Researcher: A methionine on a helix near the chain's end marks this site on the target, a bacterial methylated-DNA--protein-cysteine methyltransferase.

The target sequence is: MIYTQHYESPLGGILLAADDIGLTGLWFEGQKYFARTLDAVHQEQETAVLSEARRWLDVYFGGQEPDFTPPLHPAGSAFQQEVWALLRRIPCGQTTTYGALAKQLAAERGLSRMSAQAVGGAVGYNVISIIIPCHRVVGTNGSLTGYAGGIDKKAALLRLEMKMMR

The starting 76-residue minibinder is: QKISSKEREKIKRAARKLQEIIIELIIIRHELEQAIKEARRAGDKEAERILEKALKMITKIIKMVMEEKDKLEAAQ

Predicted complex (target, then binder):
Amino acid sequence: MIYTQHYESPLGGILLAADDIGLTGLWFEGQKYFARTLDAVHQEQETAVLSEARRWLDVYFGGQEPDFTPPLHPAGSAFQQEVWALLRRIPCGQTTTYGALAKQLAAERGLSRMSAQAVGGAVGYNVISIIIPCHRVVGTNGSLTGYAGGIDKKAALLRLEMKMMR
Amino acid sequence: QKISSKEREKIKRAARKLQEIIIELIIIRHELEQAIKEARRAGDKEAERILEKALKMITKIIKMVMEEKDKLEAAQ
Repeated sequence: MIYTQHYESPLGGILLAADDIGLTGLWFEGQKYFARTLDAVHQEQETAVLSEARRWLDVYFGGQEPDFTPPLHPAGSAFQQEVWALLRRIPCGQTTTYGALAKQLAAERGLSRMSAQAVGGAVGYNVISIIIPCHRVVGTNGSLTGYAGGIDKKAALLRLEMKMMR
Repeated sequence: QKISSKEREKIKRAARKLQEIIIELIIIRHELEQAIKEARRAGDKEAERILEKALKMITKIIKMVMEEKDKLEAAQ
């Protein structure tokens, strides 16, 4: 069973989704690909996972890097799961590029190269915004394009994280 | 290792400051993109030209600071 809760953030409304294993979704209201992996059968109810995710967001938007992570159970292909695992290793207050991320994945797979465009696609399909930090991936020219929540939210998240590292 | 722990801490602080600068420049670049869109909607060709020149310059600066931060971190 999938359970959902709404969360009000300084950047707008957020929909949280979780199953018995972990958090399955975190979406900004109105974002690209909003709730695309949310099962049609779901109900609004508080759970231990959702409460932990809300605590995580309270700490994060309170201006501190959370020192815990709720259990995560995102639905995706094996390739998407690998990309999302790499995203989770990008430190708060840091950024990387799509090309650098692709090089890192290629190296871990023992490949000579990996398509930055394919990696960018997987980054854009992230189902757990903020906690899986796709907003930390930028273009080599400093472009903020490619964030499902919109460029303004990406900029706001990056600025918030910079203030945390002070 | 030839670098002292004091020198490593100075390098870490400098890299953190460069990262702060990078993020602020990225945000400014985003604001310039919005201003260009507004100039286009208003049909203000002169403002559009000036803002596009600024966007090109800040894009070069971002690349330069990213490169210098990478060099600084490799020195650790």

How do they meet?

Modeller: All structures and binding effects here are computed predictions, not laboratory measurements. The binder's first helix lies across that methionine, M162, and target residues L158, R159 and L144. Its second helix meets the target loop at N141 and G142.

Researcher: Up, down or flat: binding after I23L, in the first helix?

Modeller: Up, by prediction. Leucine keeps isoleucine's contacts with target L158 and M162 and also reaches G93, so branching farther from the backbone may fit this hydrophobic patch better. Binder H30 gains contact with target A155, while binder Q19 loses its hydrogen bond to G93's backbone. This candidate becomes the current lead.

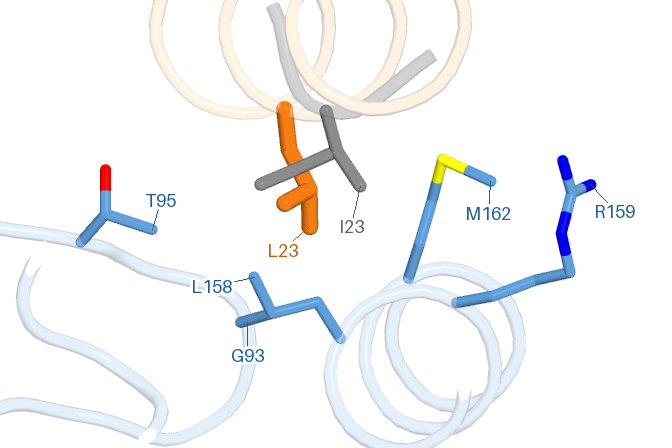
I23L, with the old side chain gray, the new one orange, and target G93, T95, L158, R159 and M162 blue. Throughout, dashed lines are the polar contacts of just the one model drawn; some don't hold up in repeat predictions, and the text doesn't count them.

Researcher: After Q19H and H30M together, in the same helix, does binding go down?

Modeller: Yes, it is predicted to fall steeply. In the current lead, Q19 hydrogen-bonds to target T95, and H30 rests against target L144, I151 and A155. The candidate cannot be placed reliably, and neither mutation can be blamed alone.

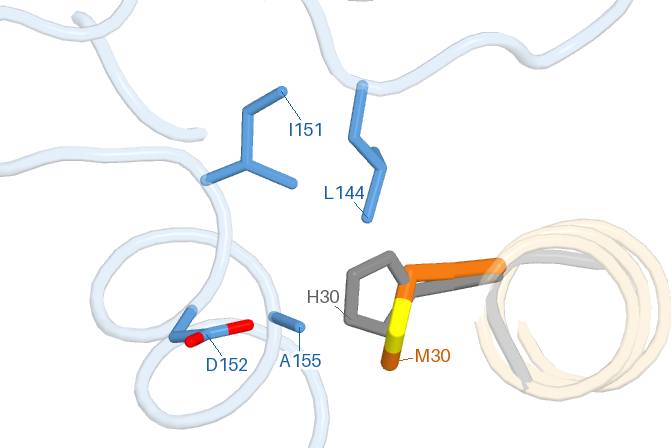
H30M laid onto the earlier design's pose, with target L144, I151, D152 and A155.

Researcher: I'm thinking about R16V, earlier in that helix. Worth it?

Modeller: Not for binding; no change is expected. Both arginine and valine only graze target Q94, suggesting a peripheral position. R16 stays.

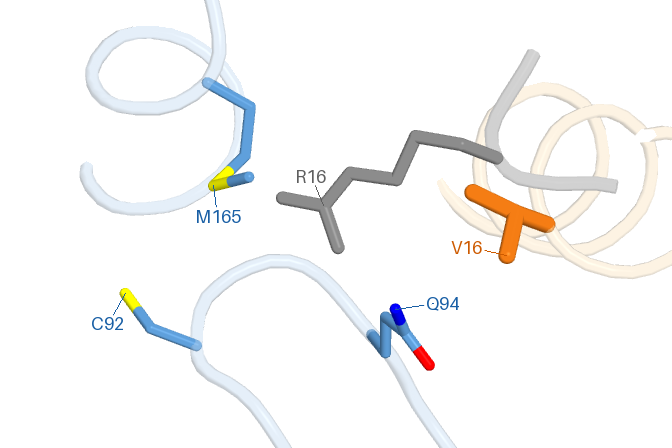
R16V beside target C92, Q94 and M165.

Researcher: What verdict would you give L23W?

Modeller: Very unfavourable; predicted binding drops sharply. Leucine fits among target G93, L158 and M162, whereas tryptophan leaves no dependable bound arrangement. Its double ring is probably too bulky for that space.

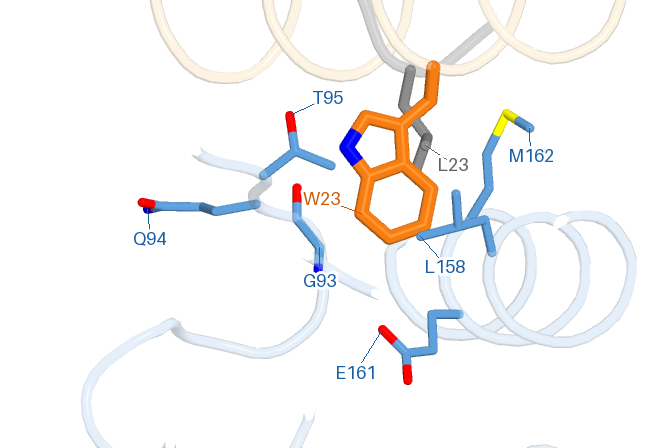
L23W with target G93, Q94, T95, L158, E161 and M162.

Researcher: What happens when the binder carries H30K?

Modeller: Modelled binding deteriorates badly. Histidine lies against target L144, I151 and A155; with lysine, the binder's placement is uncertain. A flexible, charged chain may be a poor substitute for a compact ring on that nonpolar surface, even with target D152 nearby.

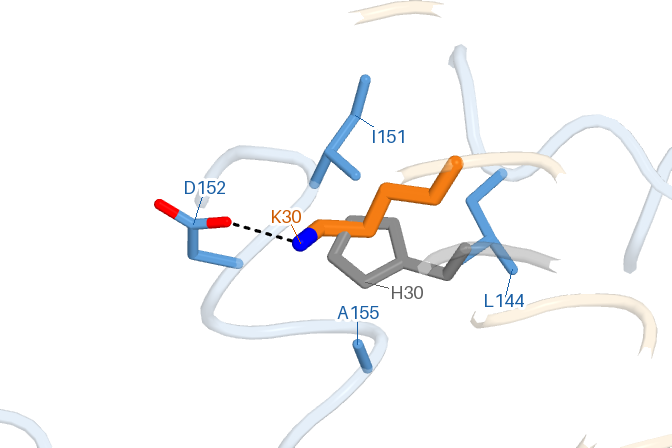
H30K with target L144, I151, D152 and A155.

Researcher: Up, down or flat after the neighbouring mutation, R29Y?

Modeller: Far down, in the prediction. Arginine touches S143 in the target loop, while the tyrosine candidate finds no convincing fit. Perhaps the loop accommodates a flexible polar chain more readily than a rigid ring.

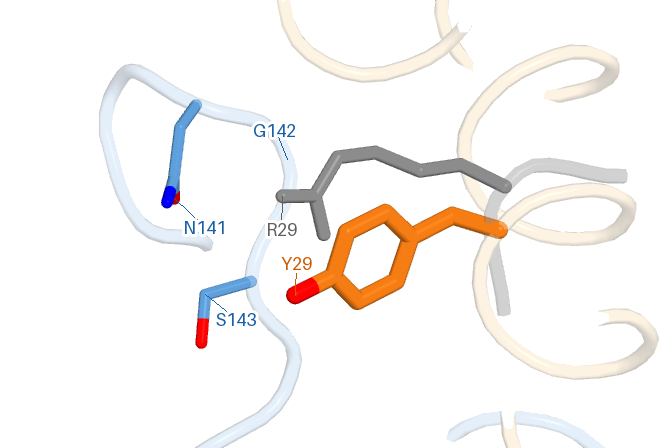
R29Y beside target N141, G142 and S143.

Researcher: Does binding go down after I62L, in the second helix?

Modeller: No, it is expected to stay level. Either side chain only brushes target N141 and G142. Binder M66 gains contact with both as binder T59 loses N141, apparently an even trade. The current lead still carries only I23L.

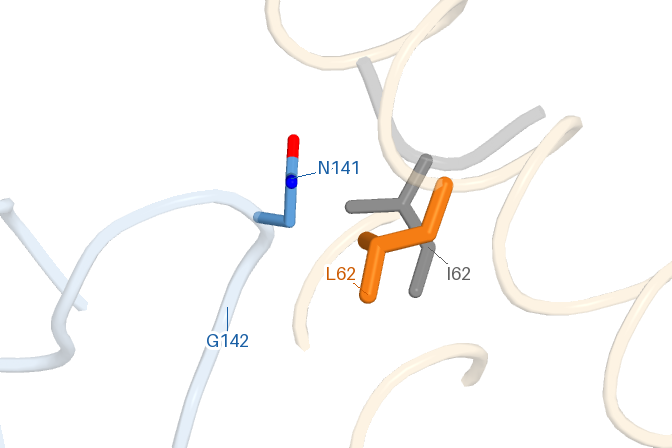
I62L beside target N141 and G142.

Researcher: Is E24Y, back in the first helix, worth making?

Modeller: Not for binding; little change is predicted. Tyrosine keeps glutamate's contact with target M162 and adds a hydrogen bond to R166. Contacts with the target loop grow, but binder H30 loses target L144, so the effects may cancel. E24 stays.

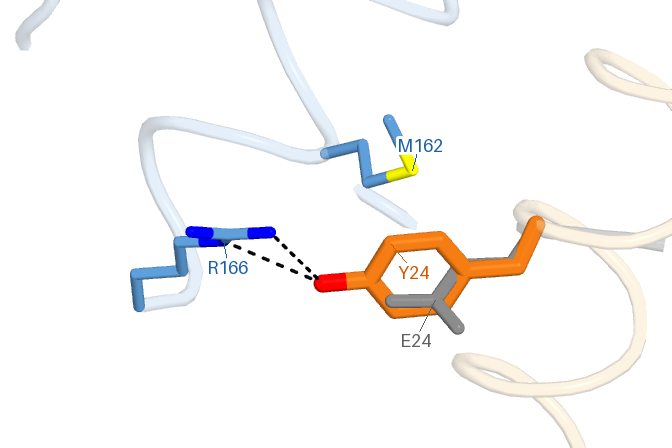
E24Y with target M162 and R166.

Researcher: Your verdict on I27H with H30N, a helical turn apart?

Modeller: Unfavourable; computed binding goes down. In the current lead, I27 covers target A155 and R159, beside the patch under H30. The candidate's own contacts are uncertain. More polar side chains may suit this stretch poorly, though their separate effects are unknown.

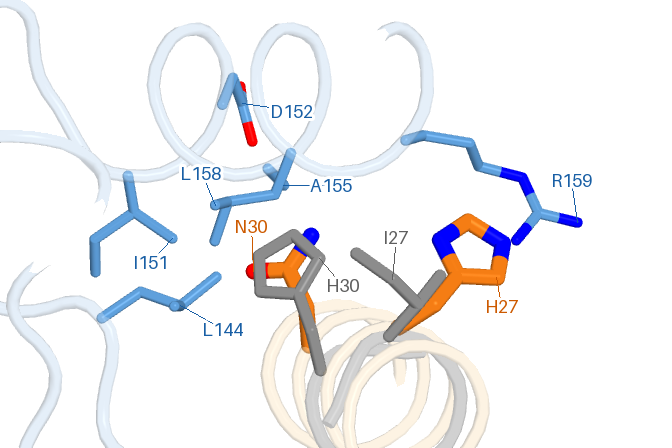
I27H and H30N with target L144, I151, D152, A155, L158 and R159.

Researcher: What happens to binding with E20K, also in the first helix?

Modeller: It is predicted to improve greatly. Glutamate hardly reaches target M165, whereas lysine lies against both M162 and M165. Binder Q19 also regains its hydrogen bond to target G93 and touches M165. Lysine's long hydrocarbon stem plausibly suits the methionines, and removing a negative charge may matter too. The current lead now carries I23L and E20K.

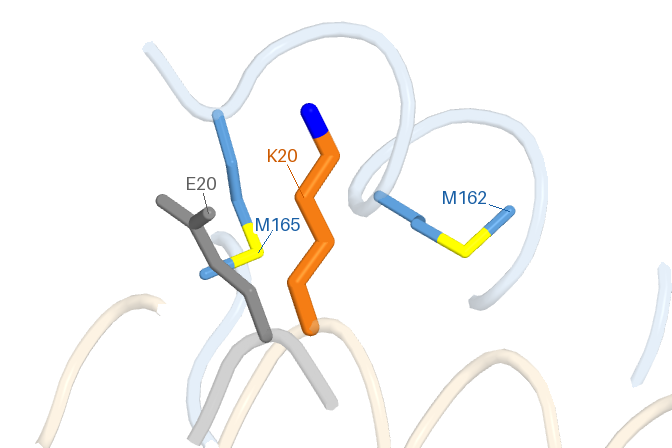
E20K with target M162 and M165.

Researcher: And R16N: up, down or flat?

Modeller: Flat, as modelled. Arginine skims target M165 and R166, and asparagine skims Q94 and M165, again suggesting an edge position. Binder R29 loses its hydrogen bond to the backbone of target N141 without evident cost. The mutation is not kept.

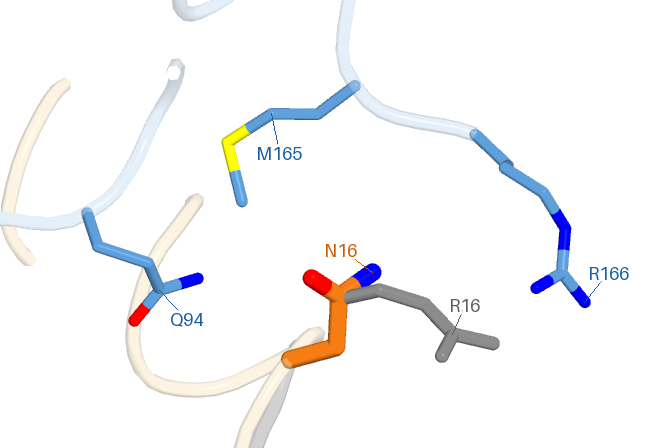
R16N near target Q94, M165 and R166.

Researcher: After E31D, farther along that helix, does binding fall?

Modeller: Yes, predicted binding falls. Both acids form a salt bridge with target R159, so the contacts do not explain it. The shorter aspartate might make that bridge with poorer geometry.

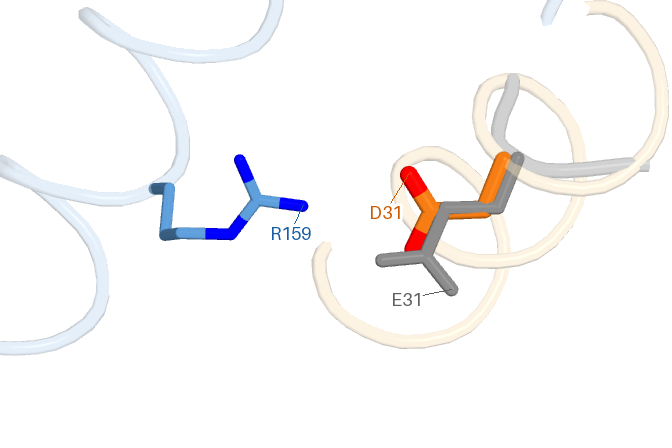
E31D with target R159.

Researcher: Would I26T, in the same helix, be worthwhile?

Modeller: Probably not; a large loss of binding is predicted. Threonine still touches target G142 and L144, but brings a hydroxyl and less nonpolar surface, which probably suits them poorly. Binder Q19 also loses its links to target G93 and M165, and binder K20 comes away from target M162.

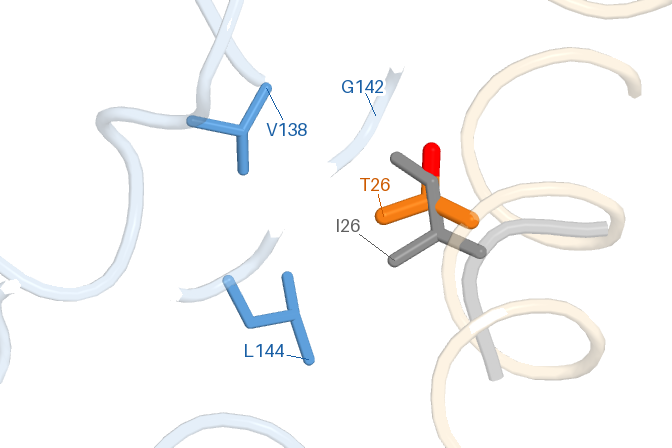
I26T with target V138, G142 and L144.

Researcher: How would you judge K20Y with Q34H, at opposite ends of that helix's contact face?

Modeller: Unfavourably; binding is expected to decline. Tyrosine retains target M162 but gives up lysine's contact with M165. H34 hydrogen-bonds to target D152, which glutamine only grazes, while binder R29 and I62 lose target G142. Neither mutation is isolated, and neither is kept.

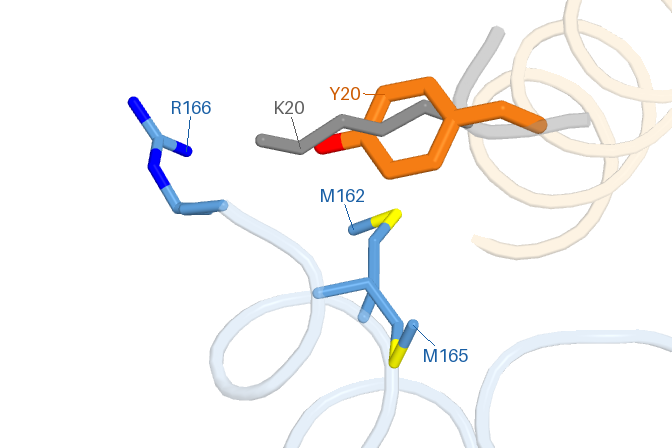
K20Y with target M162, M165 and R166.

Researcher: What happens when the binder carries Q34K and I62T, one in each helix?

Modeller: Predicted binding improves. Where glutamine scarcely meets target I151 and D152, lysine settles against D152 and forms a salt bridge. Binder position 62 shifts from target G142 to the polar N141. Binder I26 gains target V138, while binder R29 loses its hold on N141 and G142. The charge pairing is a plausible cause, but the credit belongs to the mutations jointly. Both enter the current lead.

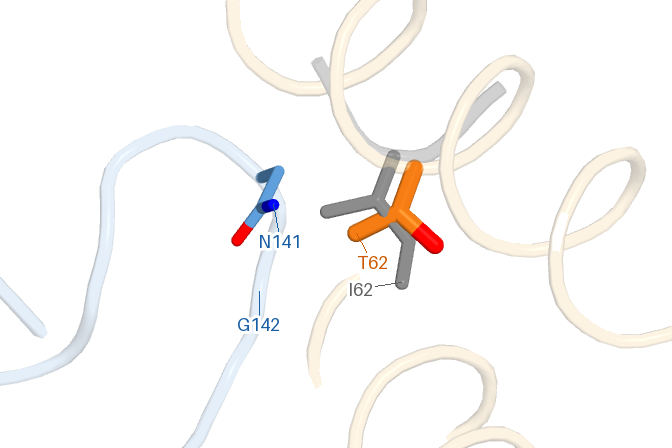
I62T beside target N141 and G142.

Researcher: Which design is best overall?

Modeller: The one carrying E20K, I23L, Q34K and I62T. Its interface is confidently modelled, and its predicted binding is far better than the starting design's.

Its sequence is: QKISSKEREKIKRAARKLQKIILELIIIRHELEKAIKEARRAGDKEAERILEKALKMITKITKMVMEEKDKLEAAQ

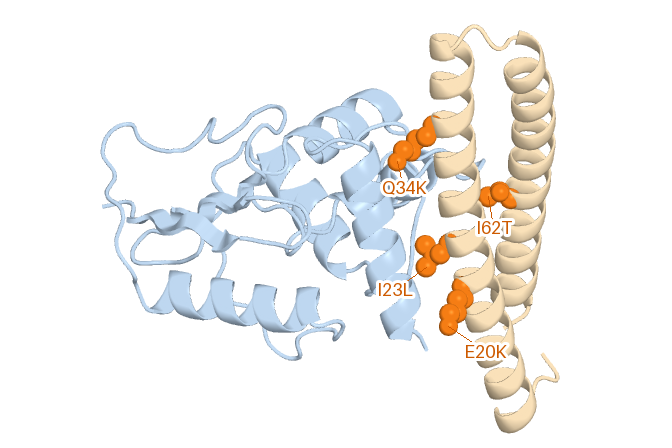
The whole final complex, target pale blue and binder pale orange, with side chains that differ from the start as orange spheres.

Researcher: So what does this target want from a binder?

Modeller: The predictions favour a first helix with a closely fitted, largely nonpolar centre: L23 against target G93, L158 and M162, I26 against V138, G142 and L144, I27 against R159 and M162, and the H30 ring against L144, I151, D152 and A155.

Around that centre they favour long polar side chains: binder Q19 hydrogen-bonding to target G93 and T95, K20 lying along M162, R29 beside S143, and E31 pairing with R159. Binder K34, opposite target D152, is favoured in combination with T62, which joins T59 and M66 of the second helix along the target loop.

Binder positions 16 and 24 tolerate the replacements tried, without predicted gain. The predictions argue against bulky rings at 23 or 29, a small polar residue at 26, a shorter acid at 31, and giving up the histidine at 30.